A binder for this site has to cover a patch of aromatic and aliphatic side chains while also accommodating the carboxylates beside it, which are costly to bury without a partner. The mostly helical surface belongs to an RNA polymerase sigma-70 region 2 domain-containing protein from Telmatocola sphagniphila, and the binder is a nanobody.

Target sequence: MLIPMTVPVSIPVLSLEARQQAFVTILPLLETKARFALRDLASPHDREDAVAEVVALAWEHFRQSRPLPASRFIQQIPLFIATVRQRLSSCPV

Starting nanobody: QVQLVESGGGLVQAEGSLRLSCLVSGDVSFLYLMGWYRQAPGKQREFVARIKWDDSTDYADSVRGRFTISKDNSKKTLYLQMGSLQPEDTAVYYCRLVSSGRYWGQGTQVTVSS

Every structure here is predicted, and every outcome is inferred from those models without any measurement. Numbering is sequential along each chain and follows no antibody scheme. Each mutant is compared with the baseline, the best design so far.

The first mutant carries S29W in CDR1, where serine touches target Leu16 and hydrogen-bonds to target Trp59. It is predicted to underperform the baseline and is dropped. The tryptophan finds no steady partner, the pose shifts, and binder Phe30 leaves target Phe23 and Leu27. Both the added bulk and the lost hydrogen bond may contribute.

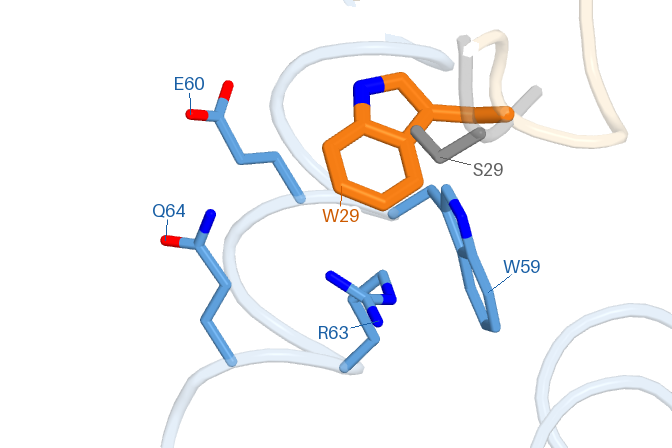
S29W, with the old binder laid onto the new pose, shows the old side chain in gray, the new in orange, and target Trp59, Glu60, Arg63 and Gln64 in blue. These views use one predicted model apiece and draw its polar contacts as dashes; the text goes by what most predictions agree on, which may be fewer bonds.

S100A replaces a CDR3 serine that rests against target Glu60. In this binder, it is not expected to alter binding, so serine stays. Alanine keeps that contact and also reaches target Arg63, suggesting that the hydroxyl is dispensable in this pose.

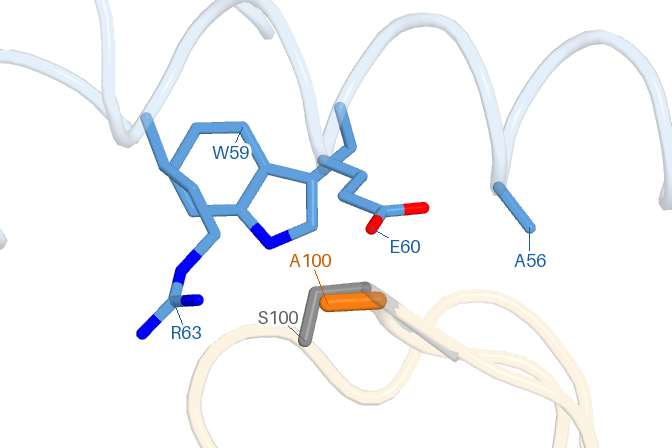
S100A beside target Ala56, Trp59, Glu60 and Arg63.

S29T adds a methyl group to the serine that meets target Leu16 and Trp59. When it is modeled, the complex is essentially unaffected, and the baseline stands. Threonine packs against target Leu16, Trp59 and Arg63 and preserves the hydrogen bond to Trp59, probably the reason it is tolerated.

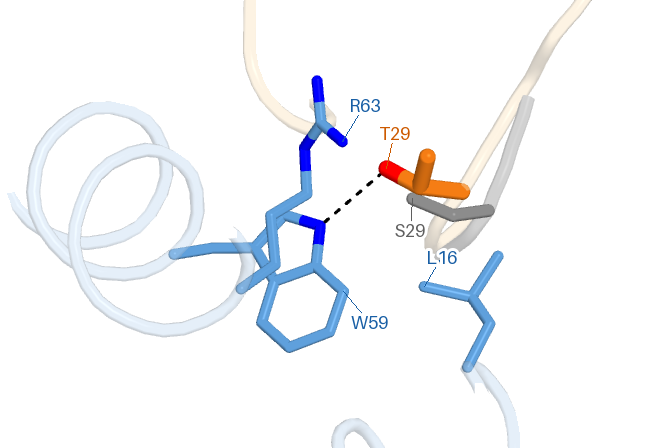
S29T with target Leu16, Trp59 and Arg63.

G101D puts a carboxylate where a CDR3 glycine grazes target Ala56. Its predicted effect on binding is neutral, and it is not kept. The aspartate makes no lasting contact, and small gains and losses elsewhere appear to cancel.

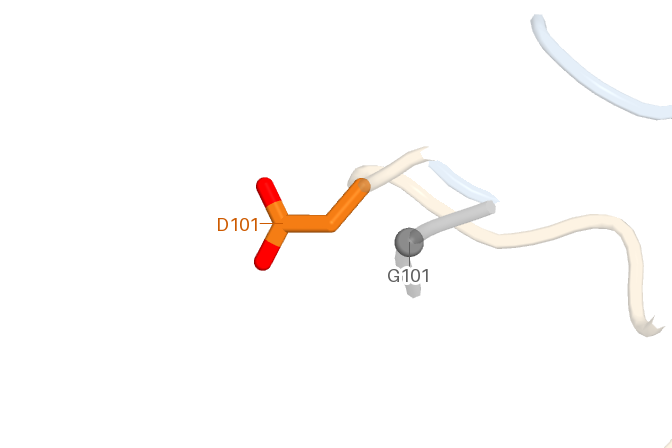
G101D, with the old binder laid onto the new pose and no target residue close enough to draw.

F30Y adds a hydroxyl to the CDR1 ring that sits among target Gln20, Phe23, Val24, Leu27 and Trp59. For this mutant, predicted affinity declines sharply, so phenylalanine stays. Tyrosine retains only Gln20 and Trp59, likely because its hydroxyl is hard to bury in the nonpolar part of the patch.

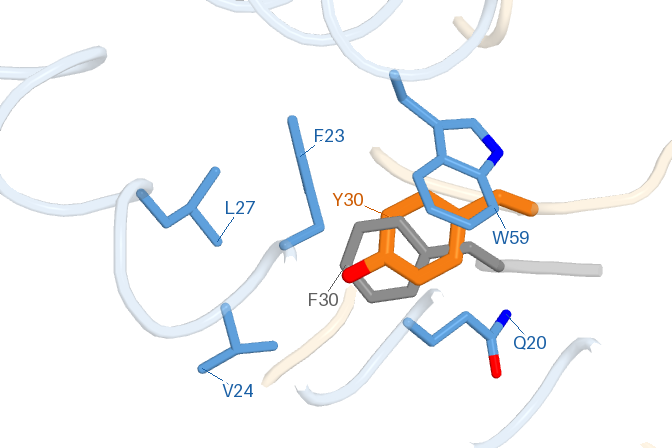
F30Y with target Gln20, Phe23, Val24, Leu27 and Trp59.

Y59Q replaces the binder's Tyr59, a CDR2 residue with no stable target contact. The mutant is predicted to roughly match the baseline and is set aside. Glutamine does not engage the target either, as expected for a position outside the interface.

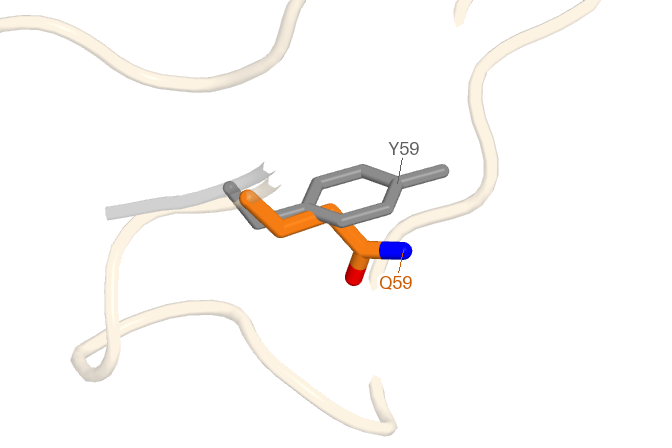
Y59Q, with no target residue near enough to draw.

F30D swaps the ring on the target's hydrophobic patch for a short acid. In this binder, it is predicted to reduce binding and is dropped. The pose shifts, and the aspartate forms a salt bridge with target Arg63 while lying near the like charge of target Glu60. Binder Ser29 also loses its contacts. The ion pair apparently cannot repay the lost packing.

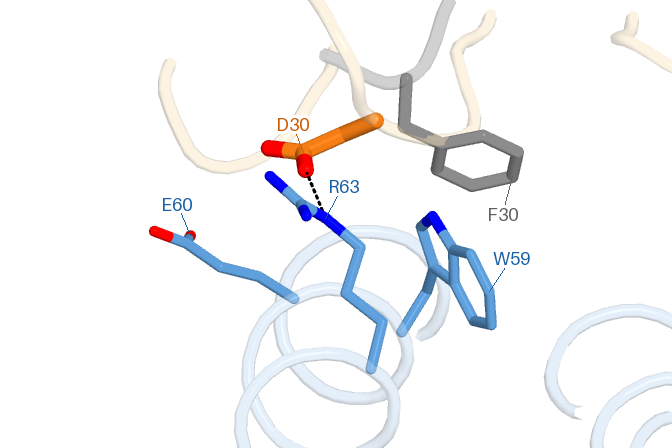
F30D near target Trp59, Glu60 and Arg63, with the old binder laid onto the new pose.

Y32M replaces a CDR1 tyrosine that lies against target Leu27, Glu31, Ala52 and Val55 and hydrogen-bonds to Glu31. The modeled complex is destabilized, so tyrosine stays. Methionine touches target Val55 and Trp59 without the hydrogen bond, and binder Phe30 loses target Phe23, Val24 and Leu27. The tyrosine may therefore help seat that nearby ring.

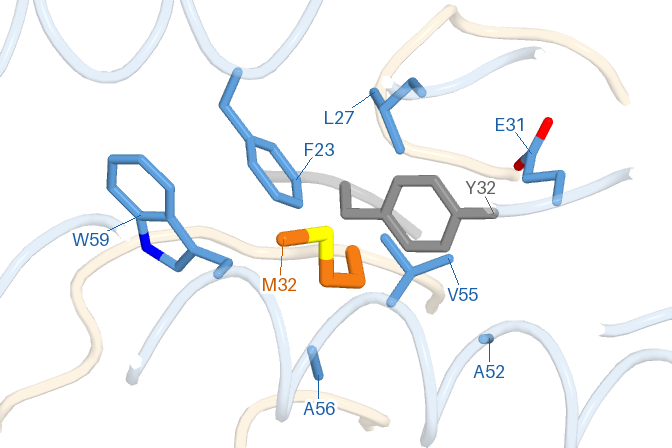
Y32M among target Phe23, Leu27, Glu31, Ala52, Val55, Ala56 and Trp59.

F30S puts a small polar side chain in place of the ring contacting target Phe23, Val24, Leu27 and their neighbors. Its computed effect on binding is negative, and the baseline stands. Serine only brushes target Ala56 and Trp59, the pose moves, and binder Tyr32 leaves target Leu27. Serine seems too small and polar to cover the patch.

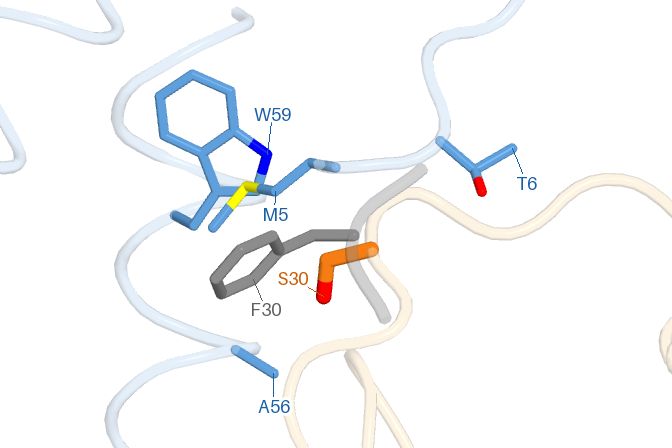
F30S with target Met5, Thr6, Ala56 and Trp59, the old binder laid onto the new pose.

F30M exchanges the same ring, on the same patch, for a flexible nonpolar chain. For this mutant, predicted affinity declines, and it is not kept. Methionine holds only target Phe23 and Trp59, which suggests that this pose calls for the shape of a phenyl ring as well as its hydrophobicity.

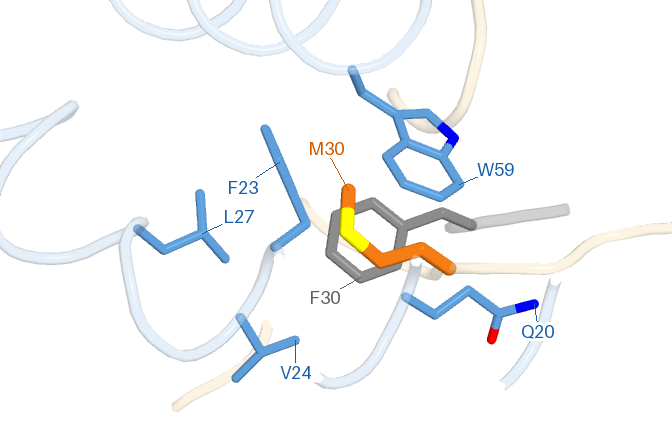
F30M with target Gln20, Phe23, Val24, Leu27 and Trp59.

Y32L replaces the tyrosine that spans target Leu27, Glu31, Ala52 and Val55. The mutant is predicted to fall short of the baseline and is dropped. Leucine packs against target Phe23 and Val55 but cannot hydrogen-bond to Glu31, and binder Phe30 loses target Leu27. As with methionine, nonpolar contact seems an incomplete substitute for the phenol.

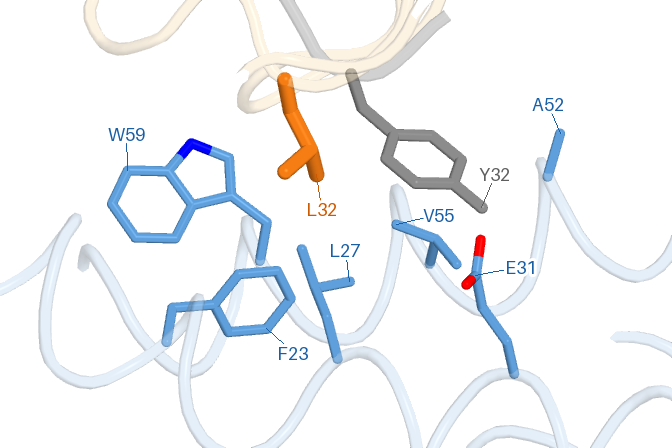
Y32L among target Phe23, Leu27, Glu31, Ala52, Val55 and Trp59.

L33G removes a CDR1 side chain that only skims target Ala52. In this binder, it is expected to reduce binding, so leucine stays. Glycine has no steady contact, binder Ser29 gains a backbone hydrogen bond to target Gln20, and binder Ser100 leaves target Glu60. These changes do not clearly explain the result, though glycine may loosen the loop.

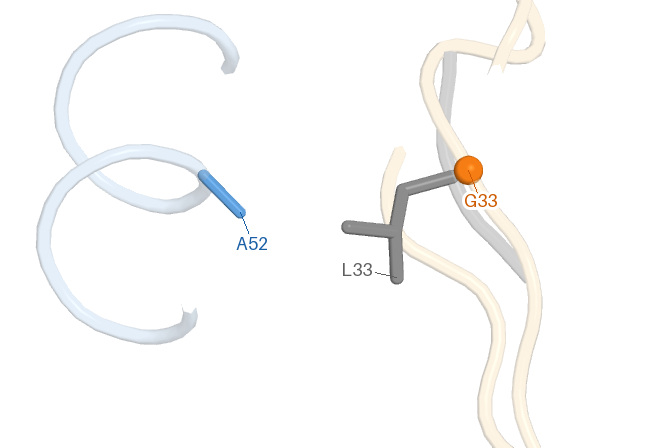
L33G beside target Ala52.

Y59D places an acid at the CDR2 tyrosine that stands clear of the target. When it is modeled, the complex is about as stable as before, and the baseline stands. The aspartate also stays clear, while binder Arg50 stops packing against target Glu48 at no evident cost.

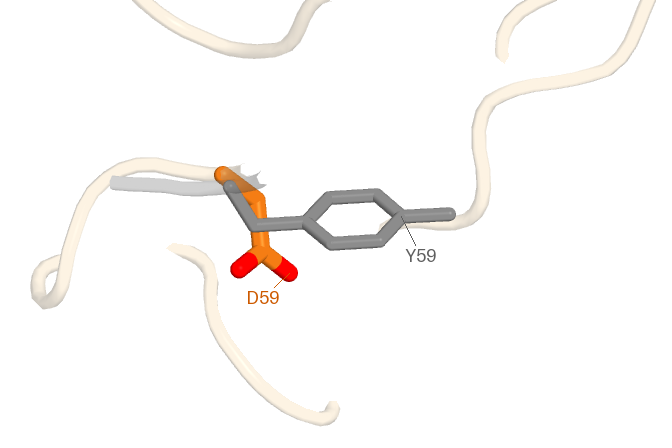
Y59D, with no target residue within drawing range.

D58S removes a CDR2 charge that lightly touches target His45. Its predicted effect on binding is neutral, and it is set aside. Serine makes no persistent contact, so the original touch probably contributes little.

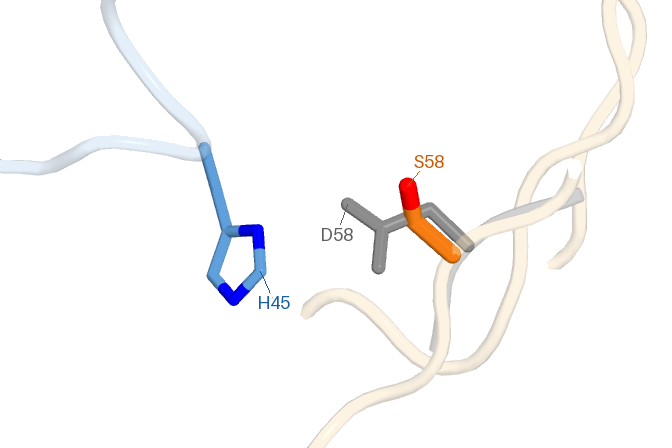
D58S beside target His45.

L31F puts an aromatic ring in place of a CDR1 leucine with no steady target contact. For this mutant, predicted affinity improves, and it becomes the baseline. The phenylalanine has no regular partner either. Binder Ser29 gains a backbone hydrogen bond to target Gln20, while binder Phe30 loses its packing there. L33G produces that same bond, so the contacts alone do not explain the gain.

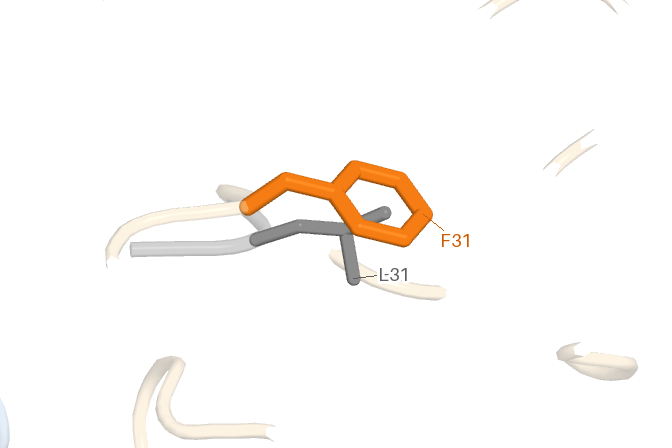
L31F, with no target residue close enough to draw.

S29A, made on the L31F baseline, strips the hydroxyl from a serine that touches target Leu16 and Trp59, hydrogen-bonds to Trp59 and bonds through its backbone to target Gln20. The mutant is predicted to underperform the baseline by a wide margin and is dropped. Alanine keeps only Leu16. Taken with the threonine and tryptophan results, this suggests that the pose depends on a hydroxyl here.

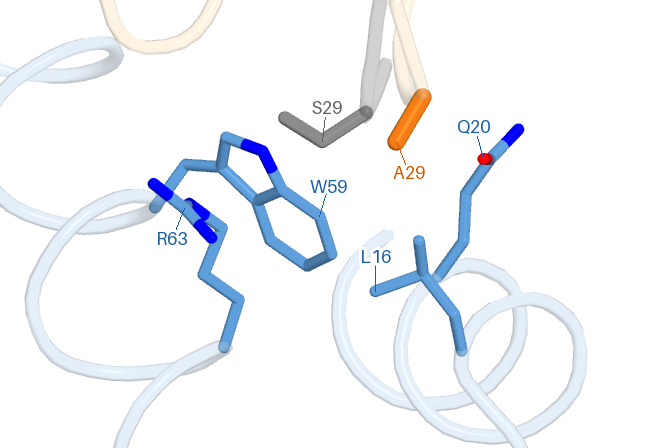
S29A with target Leu16, Gln20, Trp59 and Arg63.

L33S, also on the L31F baseline, puts serine where leucine grazes target Ala52. In this binder, it is predicted to boost binding and is kept. Serine still only grazes Ala52, but the pose shifts: binder Phe31 now packs against target Gln20 and Phe23, and binder Ser29 gives up its contacts. The smaller residue may let CDR1 settle differently. Glycine is tested only without Phe31, so the benefit could depend on serine itself, on that ring, or on both.

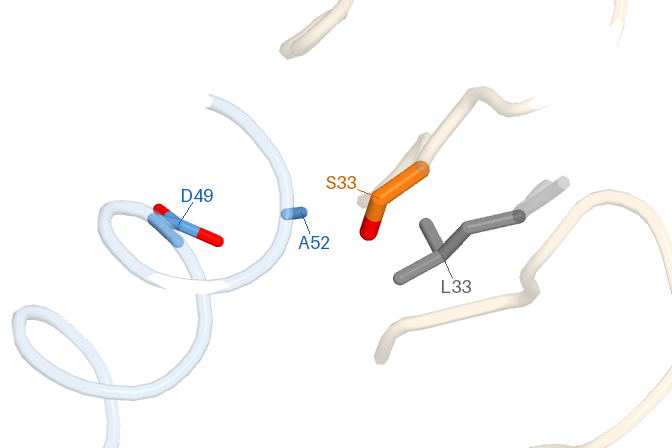
L33S beside target Asp49 and Ala52.

The best design overall carries L31F and L33S. It is predicted to bind far better than the starting nanobody, and its interface is modeled with confidence.

Final nanobody: QVQLVESGGGLVQAEGSLRLSCLVSGDVSFFYSMGWYRQAPGKQREFVARIKWDDSTDYADSVRGRFTISKDNSKKTLYLQMGSLQPEDTAVYYCRLVSSGRYWGQGTQVTVSS

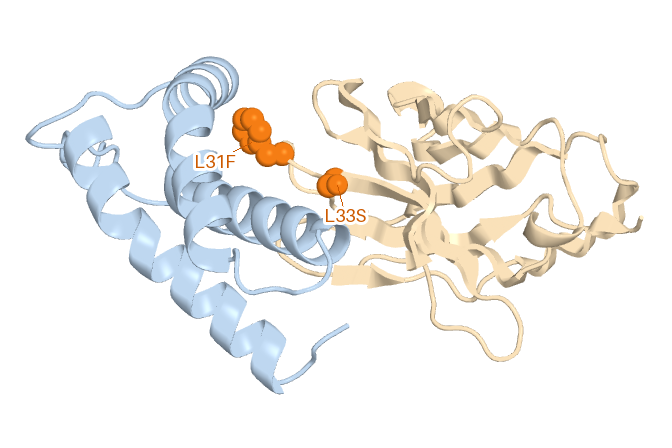
The whole final complex, with the target in pale blue, the binder in pale orange, and the L31F and L33S side chains as orange spheres.

The predictions favor a CDR1 phenylalanine on the target's hydrophobic patch. In the final pose this is binder Phe31, which covers target Gln20, Phe23, Val24, Leu27, Val55 and Trp59, while binder Trp53 also meets Leu27 and binder Phe30 touches only Gln20. Alongside Phe31, serine is preferred to leucine at position 33. The earlier pose instead relies on binder Phe30, Tyr32 and a small hydroxyl-bearing residue at position 29, preferences that remain untested after the shift.

The target's acids are met by basic side chains: binder Arg50 and Arg96 pair with target Asp49, binder Lys52 with target Glu31 despite the nearby target Arg35, and binder Arg102 with target Glu53. Arg102 also hydrogen-bonds to the target backbone at Arg87, Cys91 and Val93. From the framework, Tyr37 bonds to target Asp49 and Phe47 rests on target His45. None of these binder residues is varied, so their value is inferred from the structures alone.

The replacements tried at binder positions 58, 59, 100 and 101 make little predicted difference. In the earlier pose, the predictions disfavor polar, charged or flexible substitutes for Phe30, methionine or leucine for Tyr32, loss of the hydroxyl at position 29, and glycine at position 33.